# A minibinder on *Spirosoma* acyl carrier protein: what each edit did at the interface

The surface covered here is largely acidic, broken by greasy patches and one small basic corner. It belongs to the acyl carrier protein from *Spirosoma*, a member of the family that carries growing acyl chains in fatty acid synthesis. The binder is a 76-residue minibinder: two helices joined by a long, proline-rich loop. Computation, not experiment, supplied every structure and every verdict on whether binding rose, fell or held steady.

Target sequence: MHEEPVQRPTFDEFTLFIREVVGYPNRKAVTPETLFENDMGVTGDDGVDLLEATEKRFNTDWTDFRAVFNLKPDEYLFGPEGFGLFPLWWLGIGRKPIIRPLTVGELYAVVCRTMRA

Starting binder sequence: PKVSLRKIFEIIKELIKLYKISGSAAPHSKFRPLAPPGPGFPPPFPPLSEEEREKYRKKRRELRRELRRMLFDLLD

Computed backbone of the complex, before any changes:
Amino acid sequence: MHEEPVQRPTFDEFTLFIREVVGYPNRKAVTPETLFENDMGVTGDDGVDLLEATEKRFNTDWTDFRAVFNLKPDEYLFGPEGFGLFPLWWLGIGRKPIIRPLTVGELYAVVCRTMRA
Amino acid sequence: PKVSLRKIFEIIKELIKLYKISGSAAPHSKFRPLAPPGPGFPPPFPPLSEEEREKYRKKRRELRRELRRMLFDLLD
């Protein structure tokens, strides 16, 4: 029986994908506890790019993205655009989002749970 | 093996310039907050075509990847 080439990745295969998308150096460890924002510096549009690339690569069913990640109405996975030190929240206009930390292991579990056959 | 601080500052200046031109590069993505600021605030995004917006998104992504690599090398 032949299998579709898109099969559930191992964690190691998933981390190789993450390193390439994020541009994370090979000398730094990636574990299930590694945080995308605090450890890898993924914020703003980089977070959008990561999620879009992941959805495309693994053909996940993220039609209801917020339900998939169990996000409350005012929660987001990634903070506003930053240049490493300063958010681009200028002058305090608008609402500051509540950032729910996301680990590499959590994203991996979501991918494995939501991949389309 | 030392990272050039001058190059880091140049990249940061370019990112700020691009942000002023383009705002959020992916305002319509399902992975982003959709709500604008409350009524009476100016639109958060300049009037760009979708093609222009994608061009700036790609350029900002490339610069942020380079900056991230350089910052990790600096802090290492």

In the starting model, binder Arg57, Arg60, Arg61, Arg64 and Arg68 paired with target acids including Asp45, Asp46 and Asp49. Binder Phe31 sat among target Leu51, Trp62 and Phe65, and binder Phe72 lay near Tyr24, Pro25, Lys28 and Met40. Each variant below is compared with the reference, meaning the best design up to that point.

## 1. Alanine 25 to glycine, phenylalanine 31 to asparagine, arginine 68 to isoleucine

This variant was predicted to be deleterious, so the reference stayed as it was. In the loop, Ala25 had made a backbone hydrogen bond to target Asp45, and Phe31 had filled a patch formed by Leu51, Glu52, Trp62 and Phe65. On helix 2, Arg68 had paired with Asp46 and reached the backbone of Val22 and Met40. The new model gave no reliable placement for the replacements. One likely factor is that isoleucine cannot replace arginine's charge, though the three edits were not separated.

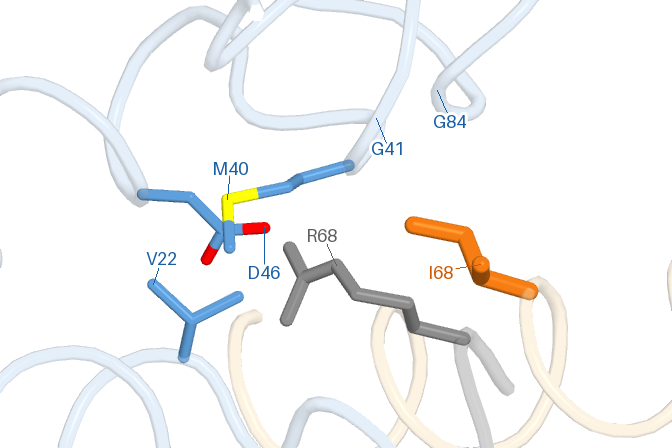
Close-up of arginine 68 to isoleucine, with the old side chain gray, the new one orange and target residues Val22, Met40, Gly41, Asp46 and Gly84 blue. Throughout, dashed lines are the polar contacts of just the one model drawn; the text counts only contacts that most of the models share.

## 2. Tyrosine 19 to phenylalanine, arginine 65 to asparagine, phenylalanine 72 to valine

Together these edits were predicted to weaken binding, and none was kept. Tyr19, on helix 1, had rested against target Glu81 and Leu88. Arg65's side chain had hydrogen-bonded to the backbone of Glu20 and Val21, while Phe72 had covered Tyr24, Pro25, Lys28 and Met40. The new positions could not be modelled reliably. Valine is much smaller than phenylalanine and probably covers that last patch less well, but the blame cannot be divided.

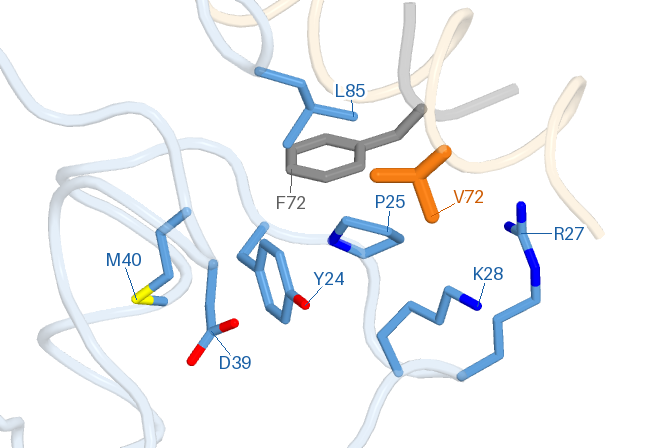
Close-up of phenylalanine 72 to valine, with target residues Tyr24, Pro25, Arg27, Lys28, Asp39, Met40 and Leu85.

## 3. Proline 27 to serine, phenylalanine 45 to asparagine

The pair was predicted to be beneficial, and both edits were carried into the reference. Neither loop position had a steady contact with the target before or after the change. Elsewhere, binder Arg64 gained a salt bridge with target Asp49, and Phe72 came to rest on Leu85 as well. Those gains fit the result, but the contacts do not show how the two edits produced them.

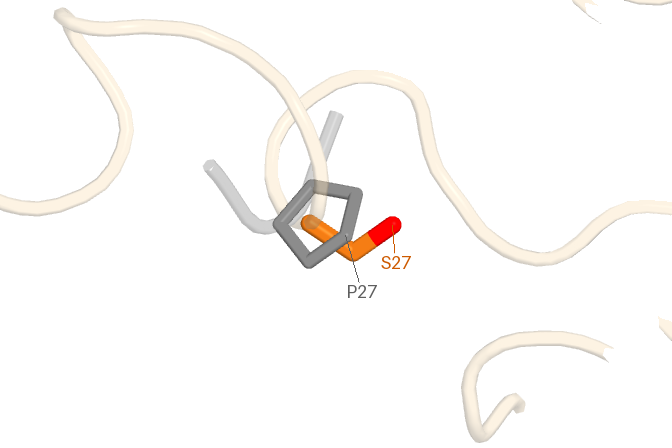
Close-up of proline 27 to serine, where no target residue is close enough to be drawn.

## 4. Lysine 30 to proline, phenylalanine 31 to leucine, arginine 61 to alanine

Here the prediction was much tighter binding, and all three edits joined the reference. There were real losses: Lys30's salt bridge with target Glu55, Arg61's contact with Asp49, and a salt bridge from Arg57 to Glu52. Pro30 met Phe65 only lightly, and Ala61 did little more than graze Asp46. Leu31 let go of Glu52 and Glu55 but kept the greasy core of Leu51, Trp62 and Phe65.

Nearby, Ser27 formed a backbone hydrogen bond to Asp45, while Arg32 paired with Asp45 and lay against Val48. These new loop contacts may have outweighed the losses, but the variant does not show which edit mattered most.

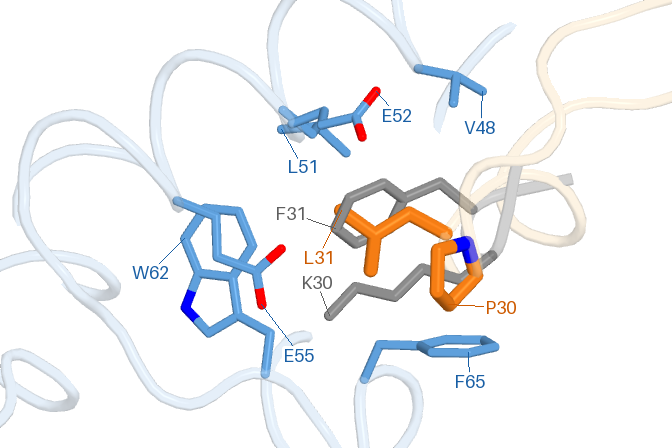
Close-up of phenylalanine 31 to leucine and lysine 30 to proline, with target residues Val48, Leu51, Glu52, Glu55, Trp62 and Phe65.

## 5. Leucine 67 to phenylalanine, arginine 68 to tryptophan, aspartate 73 to serine

This variant was predicted to bind far more weakly, and the reference was unchanged. All three sites lie on helix 2. Leu67 had nestled against target Phe83 and Gly84, Arg68 had paired with Asp46 and hydrogen-bonded to Val22's backbone, and Asp73 had paired with Arg27. No trustworthy arrangement emerged for the new residues. Two charged partners were replaced by uncharged ones, a plausible contributor to the loss.

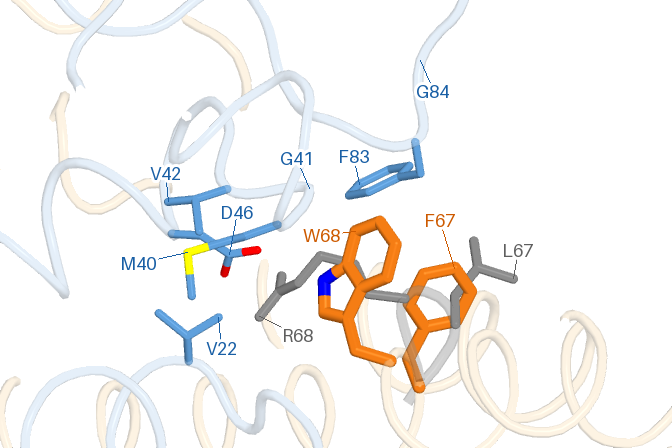
Close-up of arginine 68 to tryptophan and leucine 67 to phenylalanine, with target residues Val22, Met40, Gly41, Val42, Asp46, Phe83 and Gly84.

## 6. Arginine 57 to tyrosine, phenylalanine 72 to valine

The two edits were predicted to be strongly deleterious and were dropped. Arg57, on helix 2, had formed salt bridges with target Asp45 and Asp49, which a neutral tyrosine cannot do. Phe72 had covered Tyr24, Pro25, Lys28, Met40 and Leu85. The model placed neither new side chain with confidence, so their separate effects remain unknown.

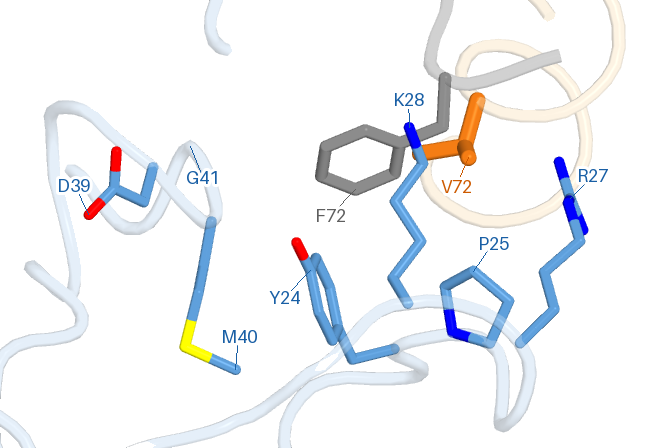
Close-up of phenylalanine 72 to valine, with target residues Tyr24, Pro25, Arg27, Lys28, Asp39, Met40 and Gly41.

## 7. Alanine 61 to glycine, leucine 67 to phenylalanine, phenylalanine 72 to tyrosine

Predicted binding fell sharply, and the reference stood. Gly61 lost the slight touch on target Asp46. Phe67 stayed on Phe83 but left Gly84. Tyr72 kept most of its patch and even hydrogen-bonded to Met40's backbone, yet lost Leu85. The whole binder shifted, giving up the contacts of Ser27 and Arg32 with Asp45. The added polar group at position 72 evidently did not make up for the combined disruption.

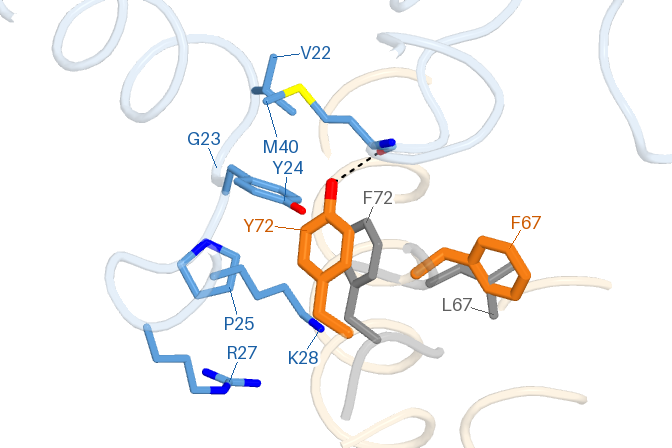
Close-up of phenylalanine 72 to tyrosine and leucine 67 to phenylalanine, with target residues Val22, Gly23, Tyr24, Pro25, Arg27, Lys28 and Met40.

## 8. Proline 36 to lysine, arginine 65 to glutamine

The outcome was a large predicted loss, with neither edit retained. In the loop, Pro36 had touched target Tyr76, Gly79, Pro80 and Pro97; Lys36 kept only Tyr76. Gln65 still hydrogen-bonded to Val21's backbone but no longer to Glu20's. Arg32 also lost its salt bridge with Asp45. A charged lysine is probably a poor match for the mostly uncharged pocket that Pro36 had occupied.

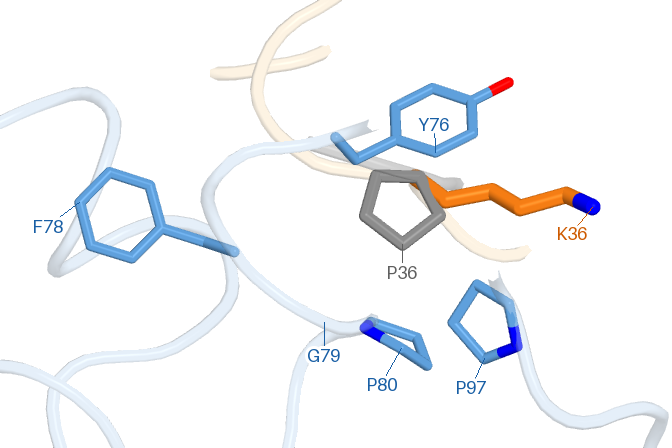
Close-up of proline 36 to lysine, with target residues Tyr76, Phe78, Gly79, Pro80 and Pro97.

## 9. Phenylalanine 72 to methionine, aspartate 76 to tyrosine

This variant, too, was predicted to be strongly deleterious, leaving the reference in place. Phe72 had spanned target Tyr24, Pro25, Lys28, Met40 and Leu85, and Asp76, at the binder's end, had paired with Arg27. Neither replacement settled into a dependable position. Tyrosine lacks the negative charge that suited Arg27, which may explain part of the drop.

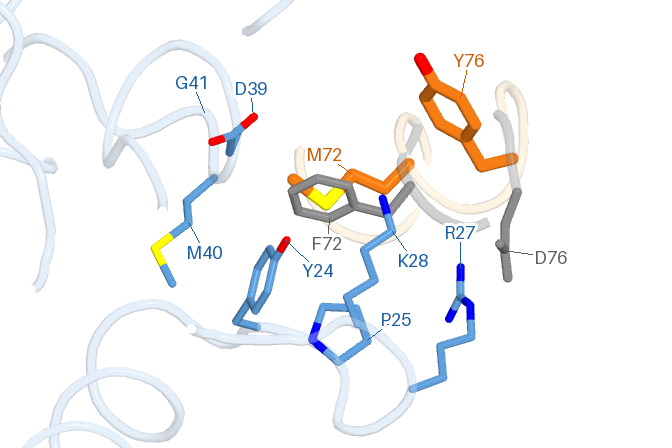
Close-up of phenylalanine 72 to methionine and aspartate 76 to tyrosine, with target residues Tyr24, Pro25, Arg27, Lys28, Asp39, Met40 and Gly41.

## 10. Serine 27 to proline, leucine 31 to phenylalanine, leucine 71 to isoleucine

Much weaker binding was predicted, and no edit was adopted. Pro27 still touched target Asp45 but lost the backbone hydrogen bond, in keeping with proline's reduced capacity for such bonds. Phe31 regained Glu52 and Glu55 beside the greasy patch. Ile71 held Leu85 and met Phe86 but left Gly84, while Arg57 lost its salt bridge with Asp45. The broader contact at position 31 did not rescue the combination.

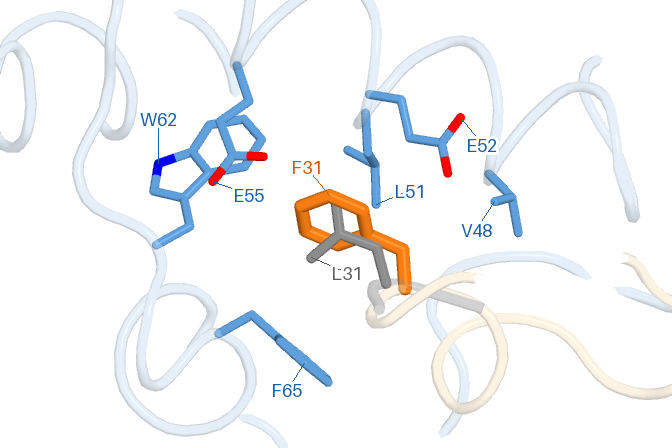
Close-up of leucine 31 to phenylalanine, with target residues Val48, Leu51, Glu52, Glu55, Trp62 and Phe65.

## 11. Leucine 67 to isoleucine, leucine 71 to phenylalanine

These helix 2 edits were predicted to be highly unfavorable, and the reference kept both leucines. Ile67 retained only a faint touch on target Phe83 and lost Gly84. Phe71 reached Leu85 and Phe86 but also left Gly84. In the loop, Leu31 lost Leu51, and Arg32 lost its salt bridge with Asp45. The changed side-chain shapes probably fit less well around Gly84, though the two edits cannot be told apart.

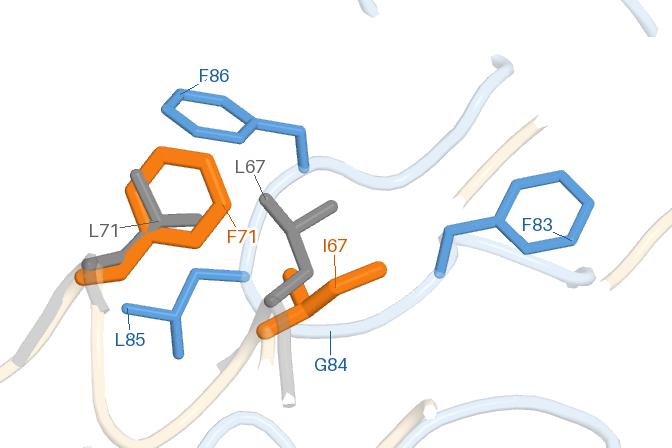
Close-up of leucine 71 to phenylalanine and leucine 67 to isoleucine, with target residues Phe83, Gly84, Leu85 and Phe86.

## 12. Leucine 15 to tryptophan, leucine 31 to methionine

Predicted affinity dropped steeply, so neither edit went forward. Locally, both new residues touched more of the target: Trp15 added Glu81 and Gly82 to Phe83, and Met31 added Glu52 and Glu55 to Leu51, Trp62 and Phe65. Elsewhere, Tyr19 lost its hydrogen bond to Glu81, and Ser27 lost its backbone bond to Asp45. The bulk of tryptophan may have disturbed its surroundings, but the contacts alone do not account for so large a fall.

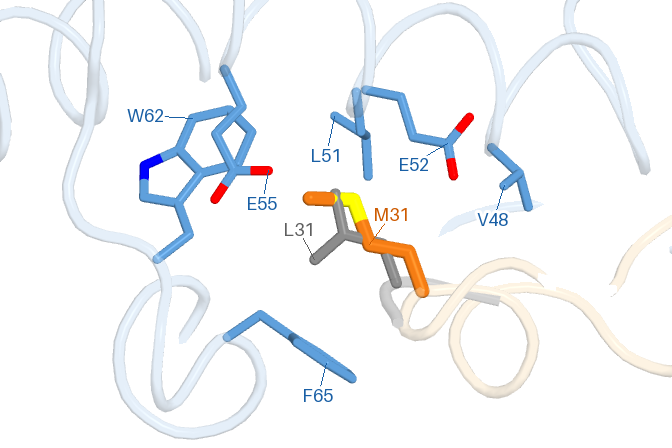
Close-up of leucine 31 to methionine, with target residues Val48, Leu51, Glu52, Glu55, Trp62 and Phe65.

## 13. Leucine 67 to phenylalanine, arginine 68 to alanine

The pair was predicted to be severely deleterious and was set aside. Leu67 had rested on target Phe83 and Gly84. Arg68 had paired with Asp46, hydrogen-bonded to Val22's backbone and covered Gly41 and Gly84. The modelled positions of the replacements were unreliable. Alanine has neither the charge nor the reach of arginine, a likely part of the problem.

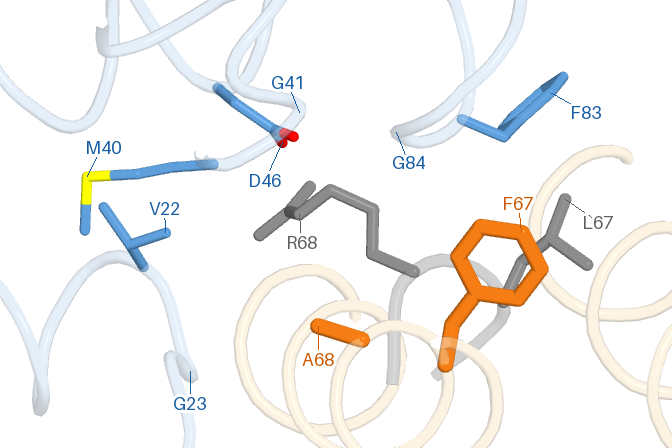
Close-up of arginine 68 to alanine and leucine 67 to phenylalanine, with target residues Val22, Gly23, Met40, Gly41, Asp46, Phe83 and Gly84.

## 14. Alanine 35 to valine, arginine 64 to tryptophan, leucine 71 to tyrosine

This combination was predicted to bind far more weakly, and the reference did not change. Val35 added target Val48 and Phe78 to its contact with Gly44. Trp64 met Glu81, Gly82 and Trp89 but could not form Arg64's salt bridges with Asp46 and Glu81. Tyr71 kept Leu85 and lost Gly84. Losing a positive charge between two acids is a reasonable partial explanation, even though Arg65 now paired with Asp46.

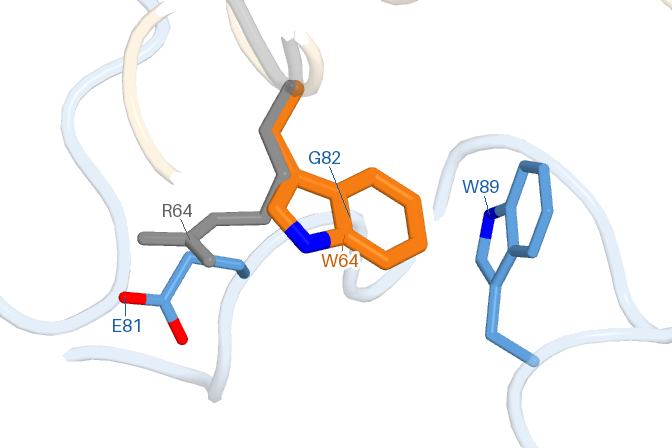
Close-up of arginine 64 to tryptophan, the old binder laid onto the new pose, with target residues Glu81, Gly82 and Trp89.

## 15. Isoleucine 16 to tyrosine, proline 37 to tyrosine

Both edits were left out after a large predicted loss. The original residues had been marginal: Ile16 lightly touched target Phe83, and Pro37 lightly touched Pro80. Tyr16 made no steady contact, while Tyr37 moved against Glu81. Arg32 lost both its salt bridge with Asp45 and its contact with Val48. Two bulkier, more polar residues may have disturbed the loop, but the local contacts do not explain the size of the effect.

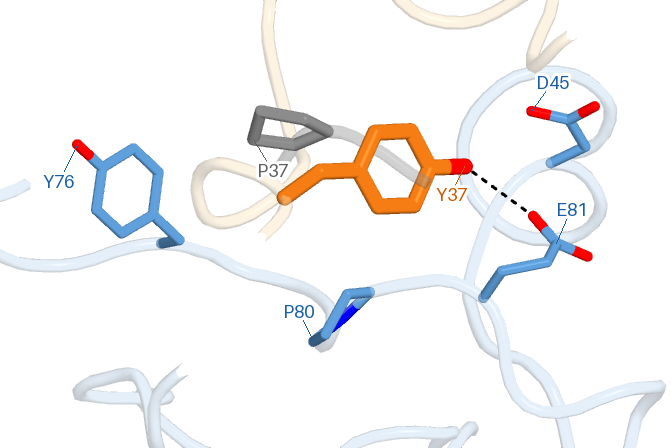
Close-up of proline 37 to tyrosine, with target residues Asp45, Tyr76, Pro80 and Glu81.

## 16. Serine 27 to proline, glycine 38 to proline

Two new prolines in the loop were predicted to be strongly deleterious, and the reference kept Ser27 and Gly38. Pro27 lost the backbone hydrogen bond to target Asp45, and Pro38 exchanged a faint touch on Glu81 for contact with Trp89. The binder shifted, and Leu15 and Tyr19 both lost Phe83. Pro33 gained backbone hydrogen bonds with Leu77 and Phe78. Proline's rigidity may have forced the loop to move, though either edit could be responsible.

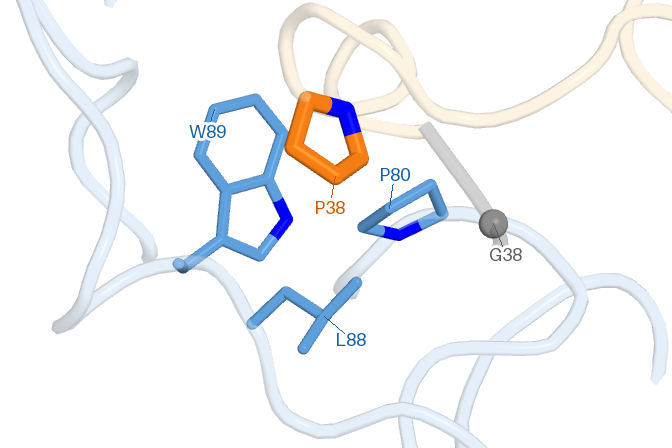
Close-up of glycine 38 to proline, the old binder laid onto the new pose, with target residues Pro80, Leu88 and Trp89.

## 17. Leucine 31 to methionine, leucine 71 to tyrosine

This variant was predicted to be greatly inferior, and neither edit was accepted. Leu31 had sat on target Leu51, Trp62 and Phe65, and Leu71 on Gly84 and Leu85. After a shift of the whole binder, neither replacement held a steady contact. Arg32's links to Asp45 and Val48 also disappeared. Tyrosine's polar group may suit the greasy site at position 71 poorly, but the shift obscures each edit's share.

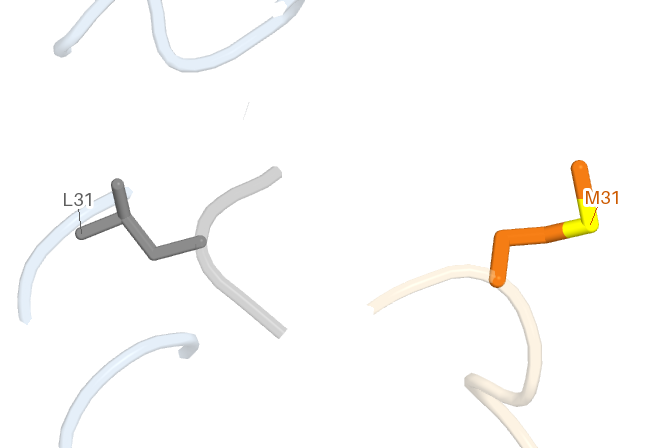
Close-up of leucine 31 to methionine, the old binder laid onto the new pose, where no target residue is close enough to be drawn.

## The best design and what this target wants

The best design was the variant from section 4. It carried proline 27 to serine, phenylalanine 45 to asparagine, lysine 30 to proline, phenylalanine 31 to leucine and arginine 61 to alanine, and was predicted to bind far more tightly than the start.

Final binder sequence: PKVSLRKIFEIIKELIKLYKISGSAASHSPLRPLAPPGPGFPPPNPPLSEEEREKYRKKRAELRRELRRMLFDLLD

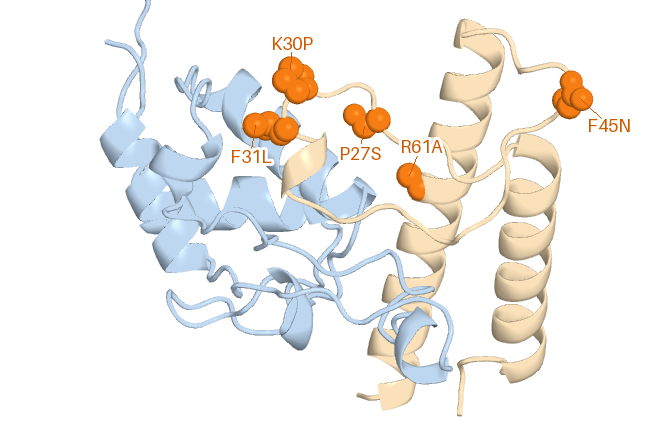
The whole final complex, with the target pale blue, the binder pale orange and the side chains that differ from the start shown as orange spheres.

The predictions favor positive charge facing the target's acids. Arg57, Arg64 and Arg68 serve Asp45, Asp46, Asp49 and Glu81, and every variant that replaced one of them with an uncharged residue scored worse. Arg32 adds to this network, while Arg65 holds the backbone of Glu20 and Val21. More arginine is not always better, since the best design has alanine at position 61. At the basic corner, Asp73 and Asp76 suit Arg27.

Greasy sites appear to need a particular shape. Phenylalanine is favored at position 72, where valine, tyrosine and methionine all appeared in losing variants. Leucine is favored at 67 and 71, near Phe83, Gly84 and Leu85. It also seems best at 31, where phenylalanine and methionine reached more of the target without improving the prediction.

In the loop, the models favor Ser27 with its backbone bond to Asp45, and Pro36 in its mostly uncharged pocket. It seems wise to avoid proline at 27, lysine at 36 and added bulk on helix 1. Because every variant combined edits, these are preferences about positions in context, not proven effects of single residues.